Side-chain requirements of a minibinder directed at a fimbrin calponin-homology domain

The target is a calponin-homology domain from fimbrin, an actin-bundling protein of Schizosaccharomyces pombe. The site is a largely helical surface formed by residues near the domain's two ends, with contributions from the intervening helices and loops.

The target sequence is: EEERREFIKHINSVLAGDPDVGSRVPINTETFEFFDQCKDGLILSKLINDSVPDTIDERVLNKQRNNKPLDNFKCIENNNVVINSAKAMGGISITNIGAGDILEGREHLILGLVWQIIRRGL

The starting design, a helical minibinder of 65 residues, is: QILSFMRFILRYIIRRSGSEETRRRARELLEMIEEVEEIAEEGGEEEYEDALDELERLFYQLLFA

This is the structural model for those sequences.
Amino acid sequence: EEERREFIKHINSVLAGDPDVGSRVPINTETFEFFDQCKDGLILSKLINDSVPDTIDERVLNKQRNNKPLDNFKCIENNNVVINSAKAMGGISITNIGAGDILEGREHLILGLVWQIIRRGL
Amino acid sequence: QILSFMRFILRYIIRRSGSEETRRRARELLEMIEEVEEIAEEGGEEEYEDALDELERLFYQLLFA
Repeated sequence: EEERREFIKHINSVLAGDPDVGSRVPINTETFEFFDQCKDGLILSKLINDSVPDTIDERVLNKQRNNKPLDNFKCIENNNVVINSAKAMGGISITNIGAGDILEGREHLILGLVWQIIRRGL
Repeated sequence: QILSFMRFILRYIIRRSGSEETRRRARELLEMIEEVEEIAEEGGEEEYEDALDELERLFYQLLFA
């Protein structure tokens, strides 16, 4: 319970006030909603840049317009940036995860990636 | 803090996984976290780093397998 609150607080503090995803705060990490929210790659991109500033040039990311969800191709494009940037950061072990896994909301893979991103920034 | 996040993830897996083997591995890792924390309080830096590296290796195996 305390560990869950710490994890949620960390995620939400990184995203709070962000022009692209700040409206999603507070994110609930106990439900499938967290994984659904990660599908477009924007949350993971912000976590990466928080951990190692300026890793991703955010101008290359596809962003929502008029609160419409991004289509799957745009989500895959963002998630390719996420995966490639995570590999380039150093200190992150990436195996068996690709952009499609993030789009599909694969819980174990997304959680492992998020944990490594946060660890890298500590 | 990072071990606290690892505990959260492991407990989430135990709650959500349909595989008893996965749940059993996650419980074993929770026990290892306790051991690593004891080493951090009693052991030297090298012993702690070695124990943490092994814990993380098994954690990644559970998640990415």

The binder's first helix lies across target Phe7, Leu111 and Trp115, while its third runs past target His108, Trp115 and Arg119. All structures here are computed, and every outcome reflects a predicted interface score rather than a measured affinity. Each step mutates the binder and is compared with the incumbent, the best design so far.

The first step combines Ile9Pro and Tyr12Phe. Ile9 rests against target Leu111 and Trp115, while Tyr12 contacts target Phe35, Glu107 and Leu111 and hydrogen-bonds to the glutamate. The pair is predicted to be harmful. Pro9 no longer reaches the tryptophan, and Phe12 keeps its neighbours but lacks the bonding hydroxyl. Either loss could be responsible, as could proline's tendency to disrupt a helix.

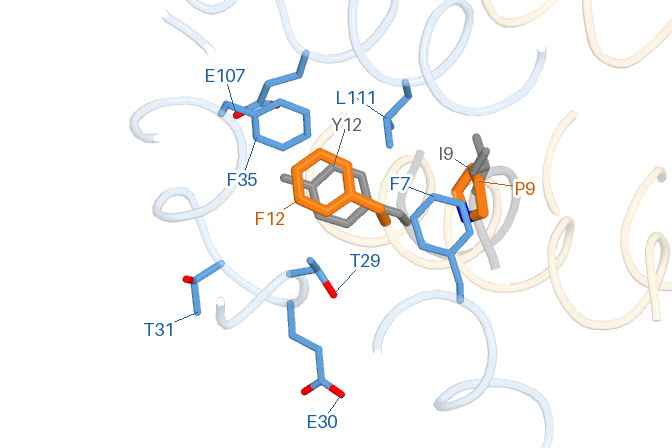
Ile9Pro and Tyr12Phe near target Phe35, Glu107 and Leu111, with old side chains in gray, new ones in orange and target residues in blue. Dashes in these pictures mark polar contacts in a single prediction; the discussion ignores those that don't recur across predictions.

Phe8Met and Leu63Ala follow. Phe8 lies against target Glu3, Arg4 and Phe7, and Leu63 against target His108. The variant comes out far behind in the prediction, with no reliable placement on the target. The loss of a ring or of leucine's bulk may be the cause, but this step cannot separate them.

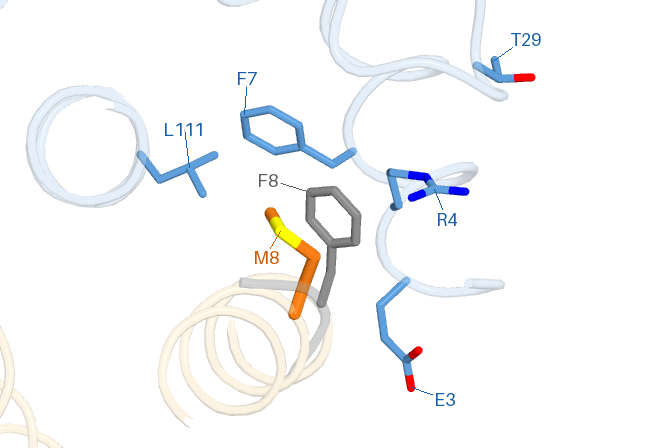
Phe8Met beside target Glu3, Arg4 and Phe7.

Phe5Tyr and Phe59Leu alter a ring seated among target Glu6, Phe7, His10 and Ile118, and another touching target Trp115. This design is inferior by the score. Both replacements keep those partners, although binder Tyr60 leaves target Trp115 and Gln116 to hydrogen-bond with target Thr95. A hydroxyl in partly nonpolar surroundings, or reduced coverage of the tryptophan, might be the cost.

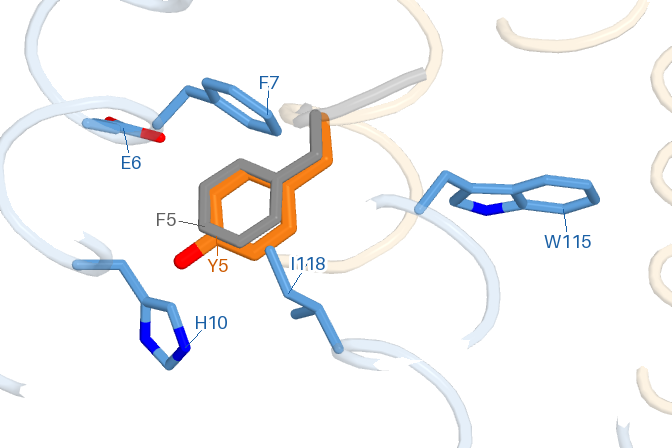
Phe5Tyr among target Glu6, Phe7, His10 and Ile118.

The next step makes Phe59Tyr and Phe64Trp. Besides the contact of Phe59 with target Trp115, this involves Phe64, which covers target Leu109 and Gly112 and forms a backbone hydrogen bond to target Asn96. The prediction puts the variant behind. Tyr59 stays on the tryptophan, and Trp64 keeps the bond but exchanges the glycine for target Ile97. The larger ring may fit less closely, though the added hydroxyl cannot be excluded as a cause.

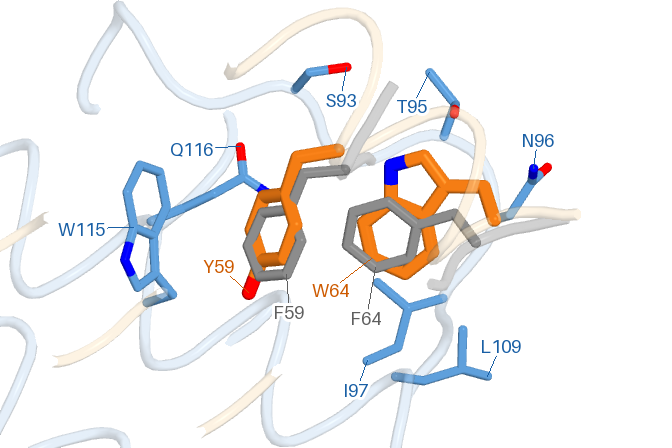
Phe59Tyr and Phe64Trp with target Asn96, Ile97, Leu109 and Trp115.

Arg16Tyr and Glu56Lys concern charged residues. Arg16 touches target Phe32 and forms a salt bridge with target Glu107; Glu56 touches target Trp115 and pairs with target Arg119. The combination is predicted to be very harmful, and the binding mode becomes uncertain. Removing one ion pair while making the other repulsive is a plausible explanation.

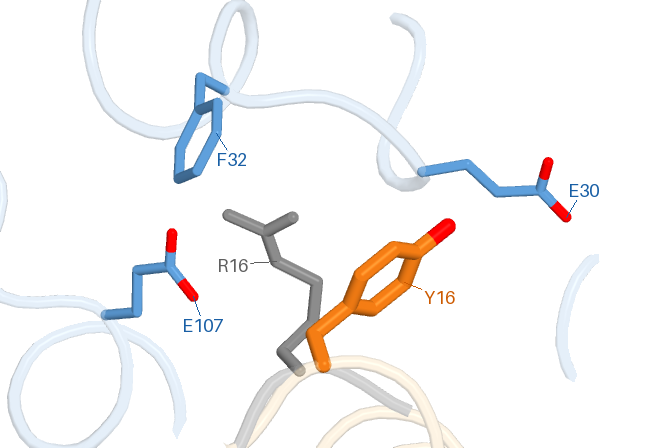
Arg16Tyr near target Phe32 and Glu107, with the variant superimposed on the earlier design's pose.

Met6Gln changes a single side chain in contact with target Trp115. By the score, the result is inferior. Gln6 still meets the tryptophan, but the backbone hydrogen bond from binder Ile2 to that residue disappears. A long polar side chain is probably a poor partner for the indole surface.

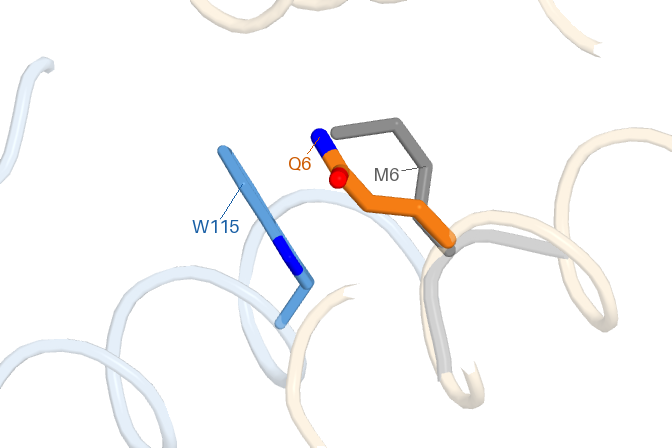
Met6Gln next to target Trp115.

Arg15Tyr replaces a residue that only grazes target Glu30. It is predicted to be harmless, without a gain, so the starting design remains the incumbent. Tyr15 finds no consistent partner, which suggests that this position contributes little.

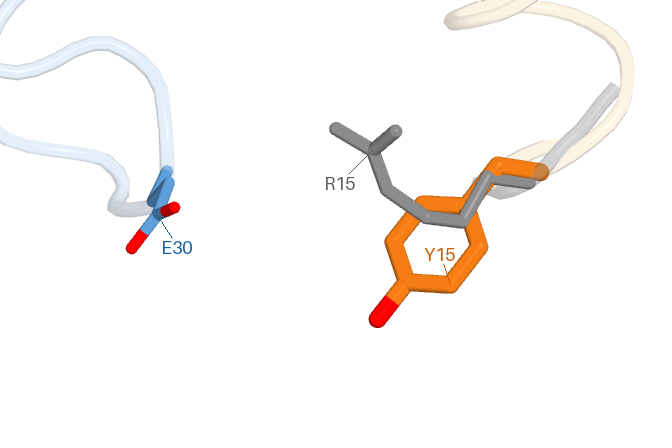
Arg15Tyr and target Glu30.

Phe8Leu, made alone, substitutes the ring that lies on target Glu3, Arg4 and Phe7. The design is greatly inferior by the score and cannot be placed with confidence. Hydrophobicity alone thus appears insufficient here; a flat ring probably fits against the target phenylalanine and its neighbours in a way that branched leucine cannot.

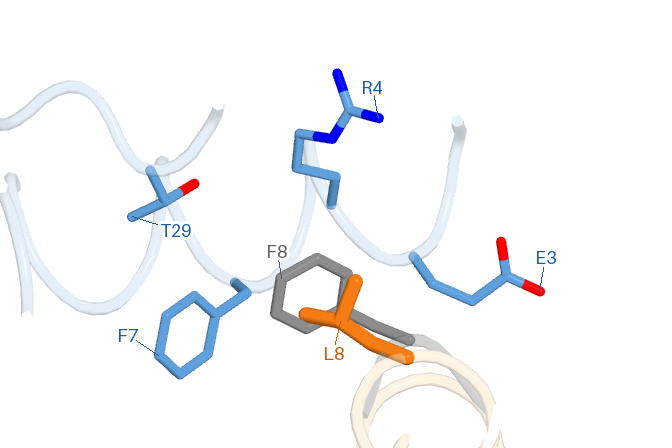
Phe8Leu beside target Glu3, Arg4 and Phe7.

Phe8Tyr adds a hydroxyl to the same ring, with the same three target neighbours. It comes out about level in the prediction and is not retained. Tyr8 preserves the packing, reaches target Glu30 and hydrogen-bonds to target Thr29, including its backbone. The ring seems to supply the benefit, with the new bonds perhaps only compensating for displaced water.

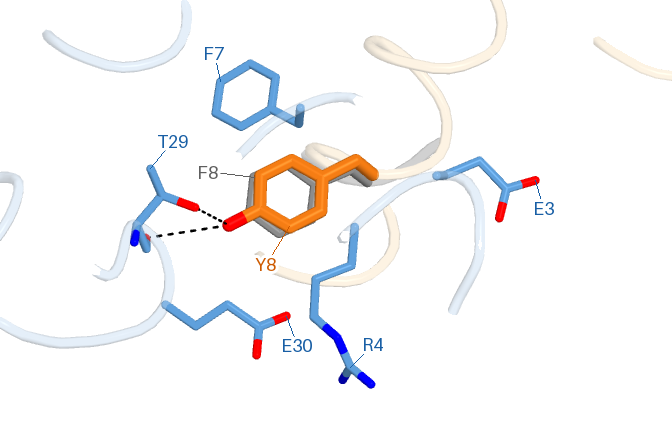
Phe8Tyr with target Glu3, Arg4, Phe7, Thr29 and Glu30.

Ser4His and Tyr12Ile are then introduced together. Ser4 hydrogen-bonds to target Glu6, and Tyr12 spans target Phe35, Leu111 and Glu107, bonding to the last. The variant falls far behind in the prediction, which yields no dependable pose. Isoleucine offers neither ring nor hydroxyl, while histidine may crowd the serine's position, so either could account for the decline.

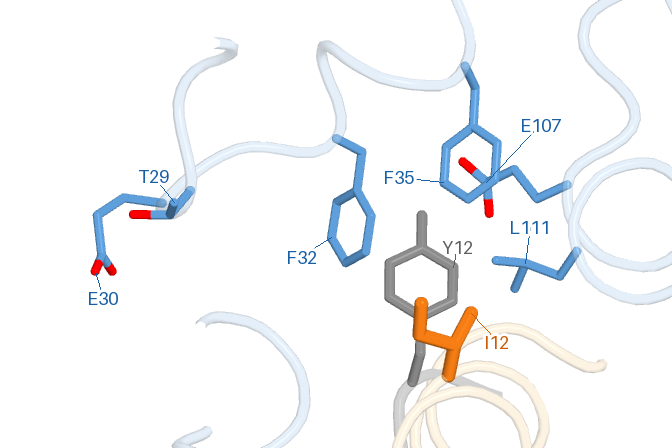
Tyr12Ile near target Phe35, Glu107 and Leu111.

Ile13Asn and Leu63Glu change two residues that both rest on target His108. These mutations are predicted to be harmful. Each replacement merely brushes the histidine, and binder Phe64 shifts away from target Leu109. Polar groups here presumably give up nonpolar packing without gaining a compensating bond.

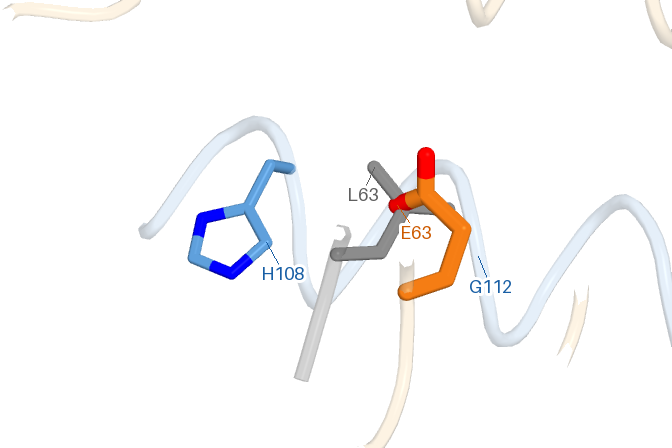
Leu63Glu with target His108 and Gly112.

Thr22Ile, in the second helix, is paired with Leu62Tyr; both original residues are only marginally in contact with target His108. The design is neither superior nor inferior by the score, and the incumbent stands. Ile22 remains marginal and Tyr62 has no stable partner. Nearby contacts rearrange without net effect, suggesting that both positions are peripheral.

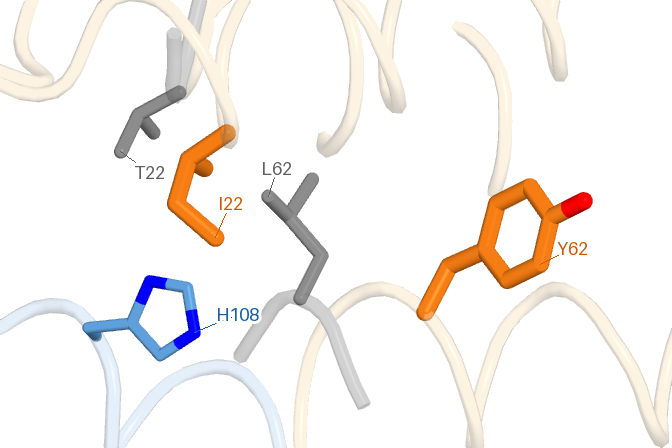
Thr22Ile and Leu62Tyr near target His108.

Ile9Leu and Leu63Ile exchange isomers, the former against target Leu111 and Trp115 and the latter against target His108. The variant comes out behind in the prediction. Leu9 keeps both partners, whereas Ile63 only skims target His108, Leu109 and Gly112. Branching close to the backbone may limit its reach, although an effect at position 9 remains possible.

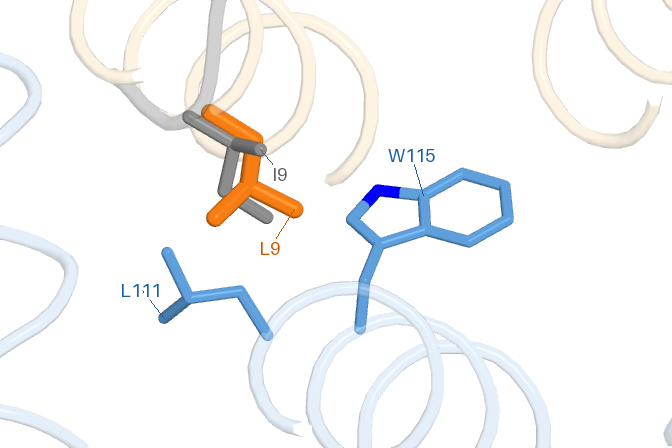
Ile9Leu against target Leu111 and Trp115.

The following step combines Arg11Lys and Tyr60Val. Arg11 forms a salt bridge with target Glu3, and Tyr60 lies on target Trp115 and Gln116. The pair is predicted to be helpful, and both mutations enter the new incumbent. Lys11 and Val60 keep their predecessors' partners, while binder Leu63 moves from target His108 to Gly112 and binder Phe64 gains target Ile97. The smaller valine may let the third helix settle more closely, but neither mutation is tested alone.

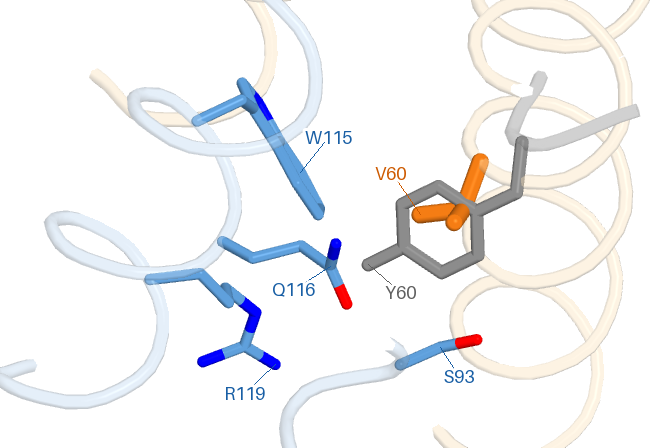
Tyr60Val beside target Trp115 and Gln116.

Phe8Gln and Leu63His are made on this background, where Phe8 touches target Glu3, Arg4, Phe7 and Phe32, and Leu63 sits on target Gly112. The design is inferior by the score. Gln8 loses Phe32 but hydrogen-bonds to target Glu6 and the surrounding backbone, and His63 contacts target Leu111 and Gly112 and bonds to the backbone of target His108. The pose therefore survives without a ring at position 8, yet the polar bonds apparently do not repay the nonpolar surface lost.

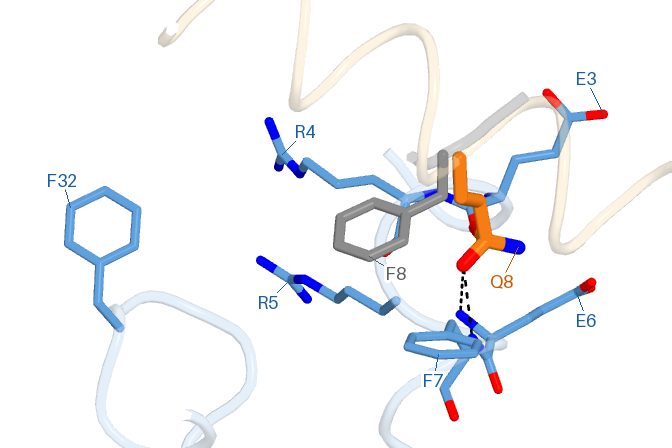
Phe8Gln among target Glu3, Arg4, Glu6, Phe7 and Phe32.

Met6Ala shortens the methionine that rests on target Trp115. It comes out ahead in the prediction and joins the incumbent. Ala6 still touches the tryptophan, although binder Val60 no longer does. Binder Ile2 regains the backbone hydrogen bond to it, absent in the preceding incumbent, and reaches target Ile118, while binder Glu49 pairs with target Arg119. Together with the glutamine result, this suggests that a small nonpolar residue allows a closer approach.

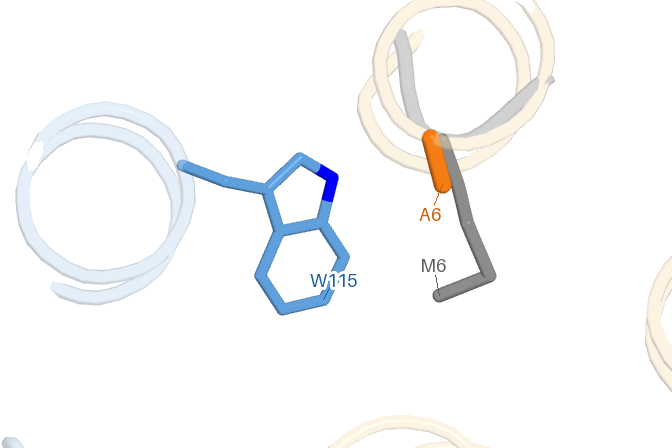
Met6Ala next to target Trp115.

Leu52Phe enlarges a residue lying against target Arg119. The mutation is predicted to be harmless but brings no advantage, and it is not kept. Phe52 adds contact with target Trp115, while binder Glu49 and Asp53 lose their salt bridges to the arginine. The gain and the losses may simply cancel.

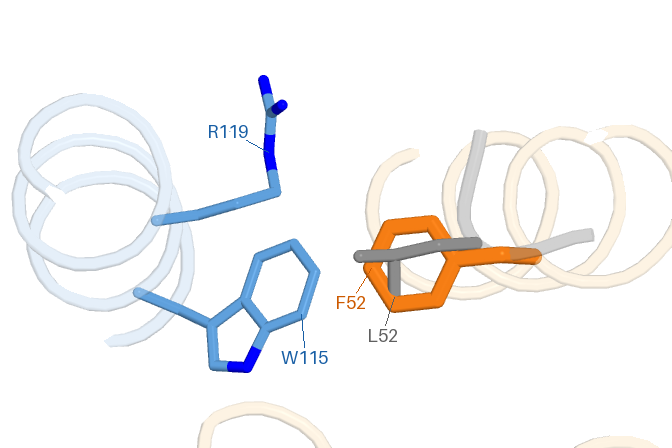
Leu52Phe with target Trp115 and Arg119.

The best design overall carries Met6Ala, Arg11Lys and Tyr60Val. It is far superior to the starting design by the score, and its interface is predicted with confidence.

Its sequence is: QILSFARFILKYIIRRSGSEETRRRARELLEMIEEVEEIAEEGGEEEYEDALDELERLFVQLLFA

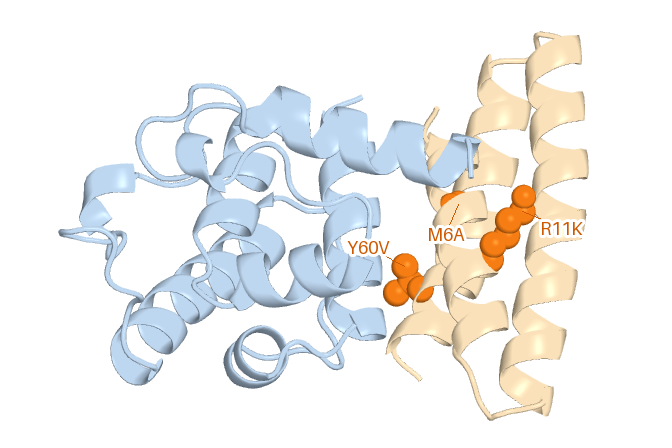
The final complex, with the target in pale blue, the binder in pale orange and side chains that differ from the start as orange spheres.

The predictions favor a binder that surrounds target Trp115 with nonpolar residues: Ile2, Ile9, Phe59 and, most clearly, a small alanine at position 6. On the patch around target Phe7, they favor keeping binder Phe5 and placing phenylalanine or tyrosine, rather than leucine, at position 8. Binder Ile13, Leu63 and Phe64 cover the surface around target His108, Leu109 and Gly112, and valine suits position 60 beside target Gln116, although this evidence comes from paired mutations.

Around that core, the preferred model matches the target's polar groups, with binder Ser4 at target Glu6, binder Lys11 at target Glu3, binder Tyr12 and Arg16 at target Glu107, and binder Glu49, Asp53 and Glu56 at target Arg119. Binder positions 15, 22, 52 and 62 offer no predicted gain from the substitutions tried. The predictions argue against glutamine at position 6 and, less directly, against proline within the first helix, a positive charge facing target Arg119, and trading nonpolar packing for additional hydrogen bonds.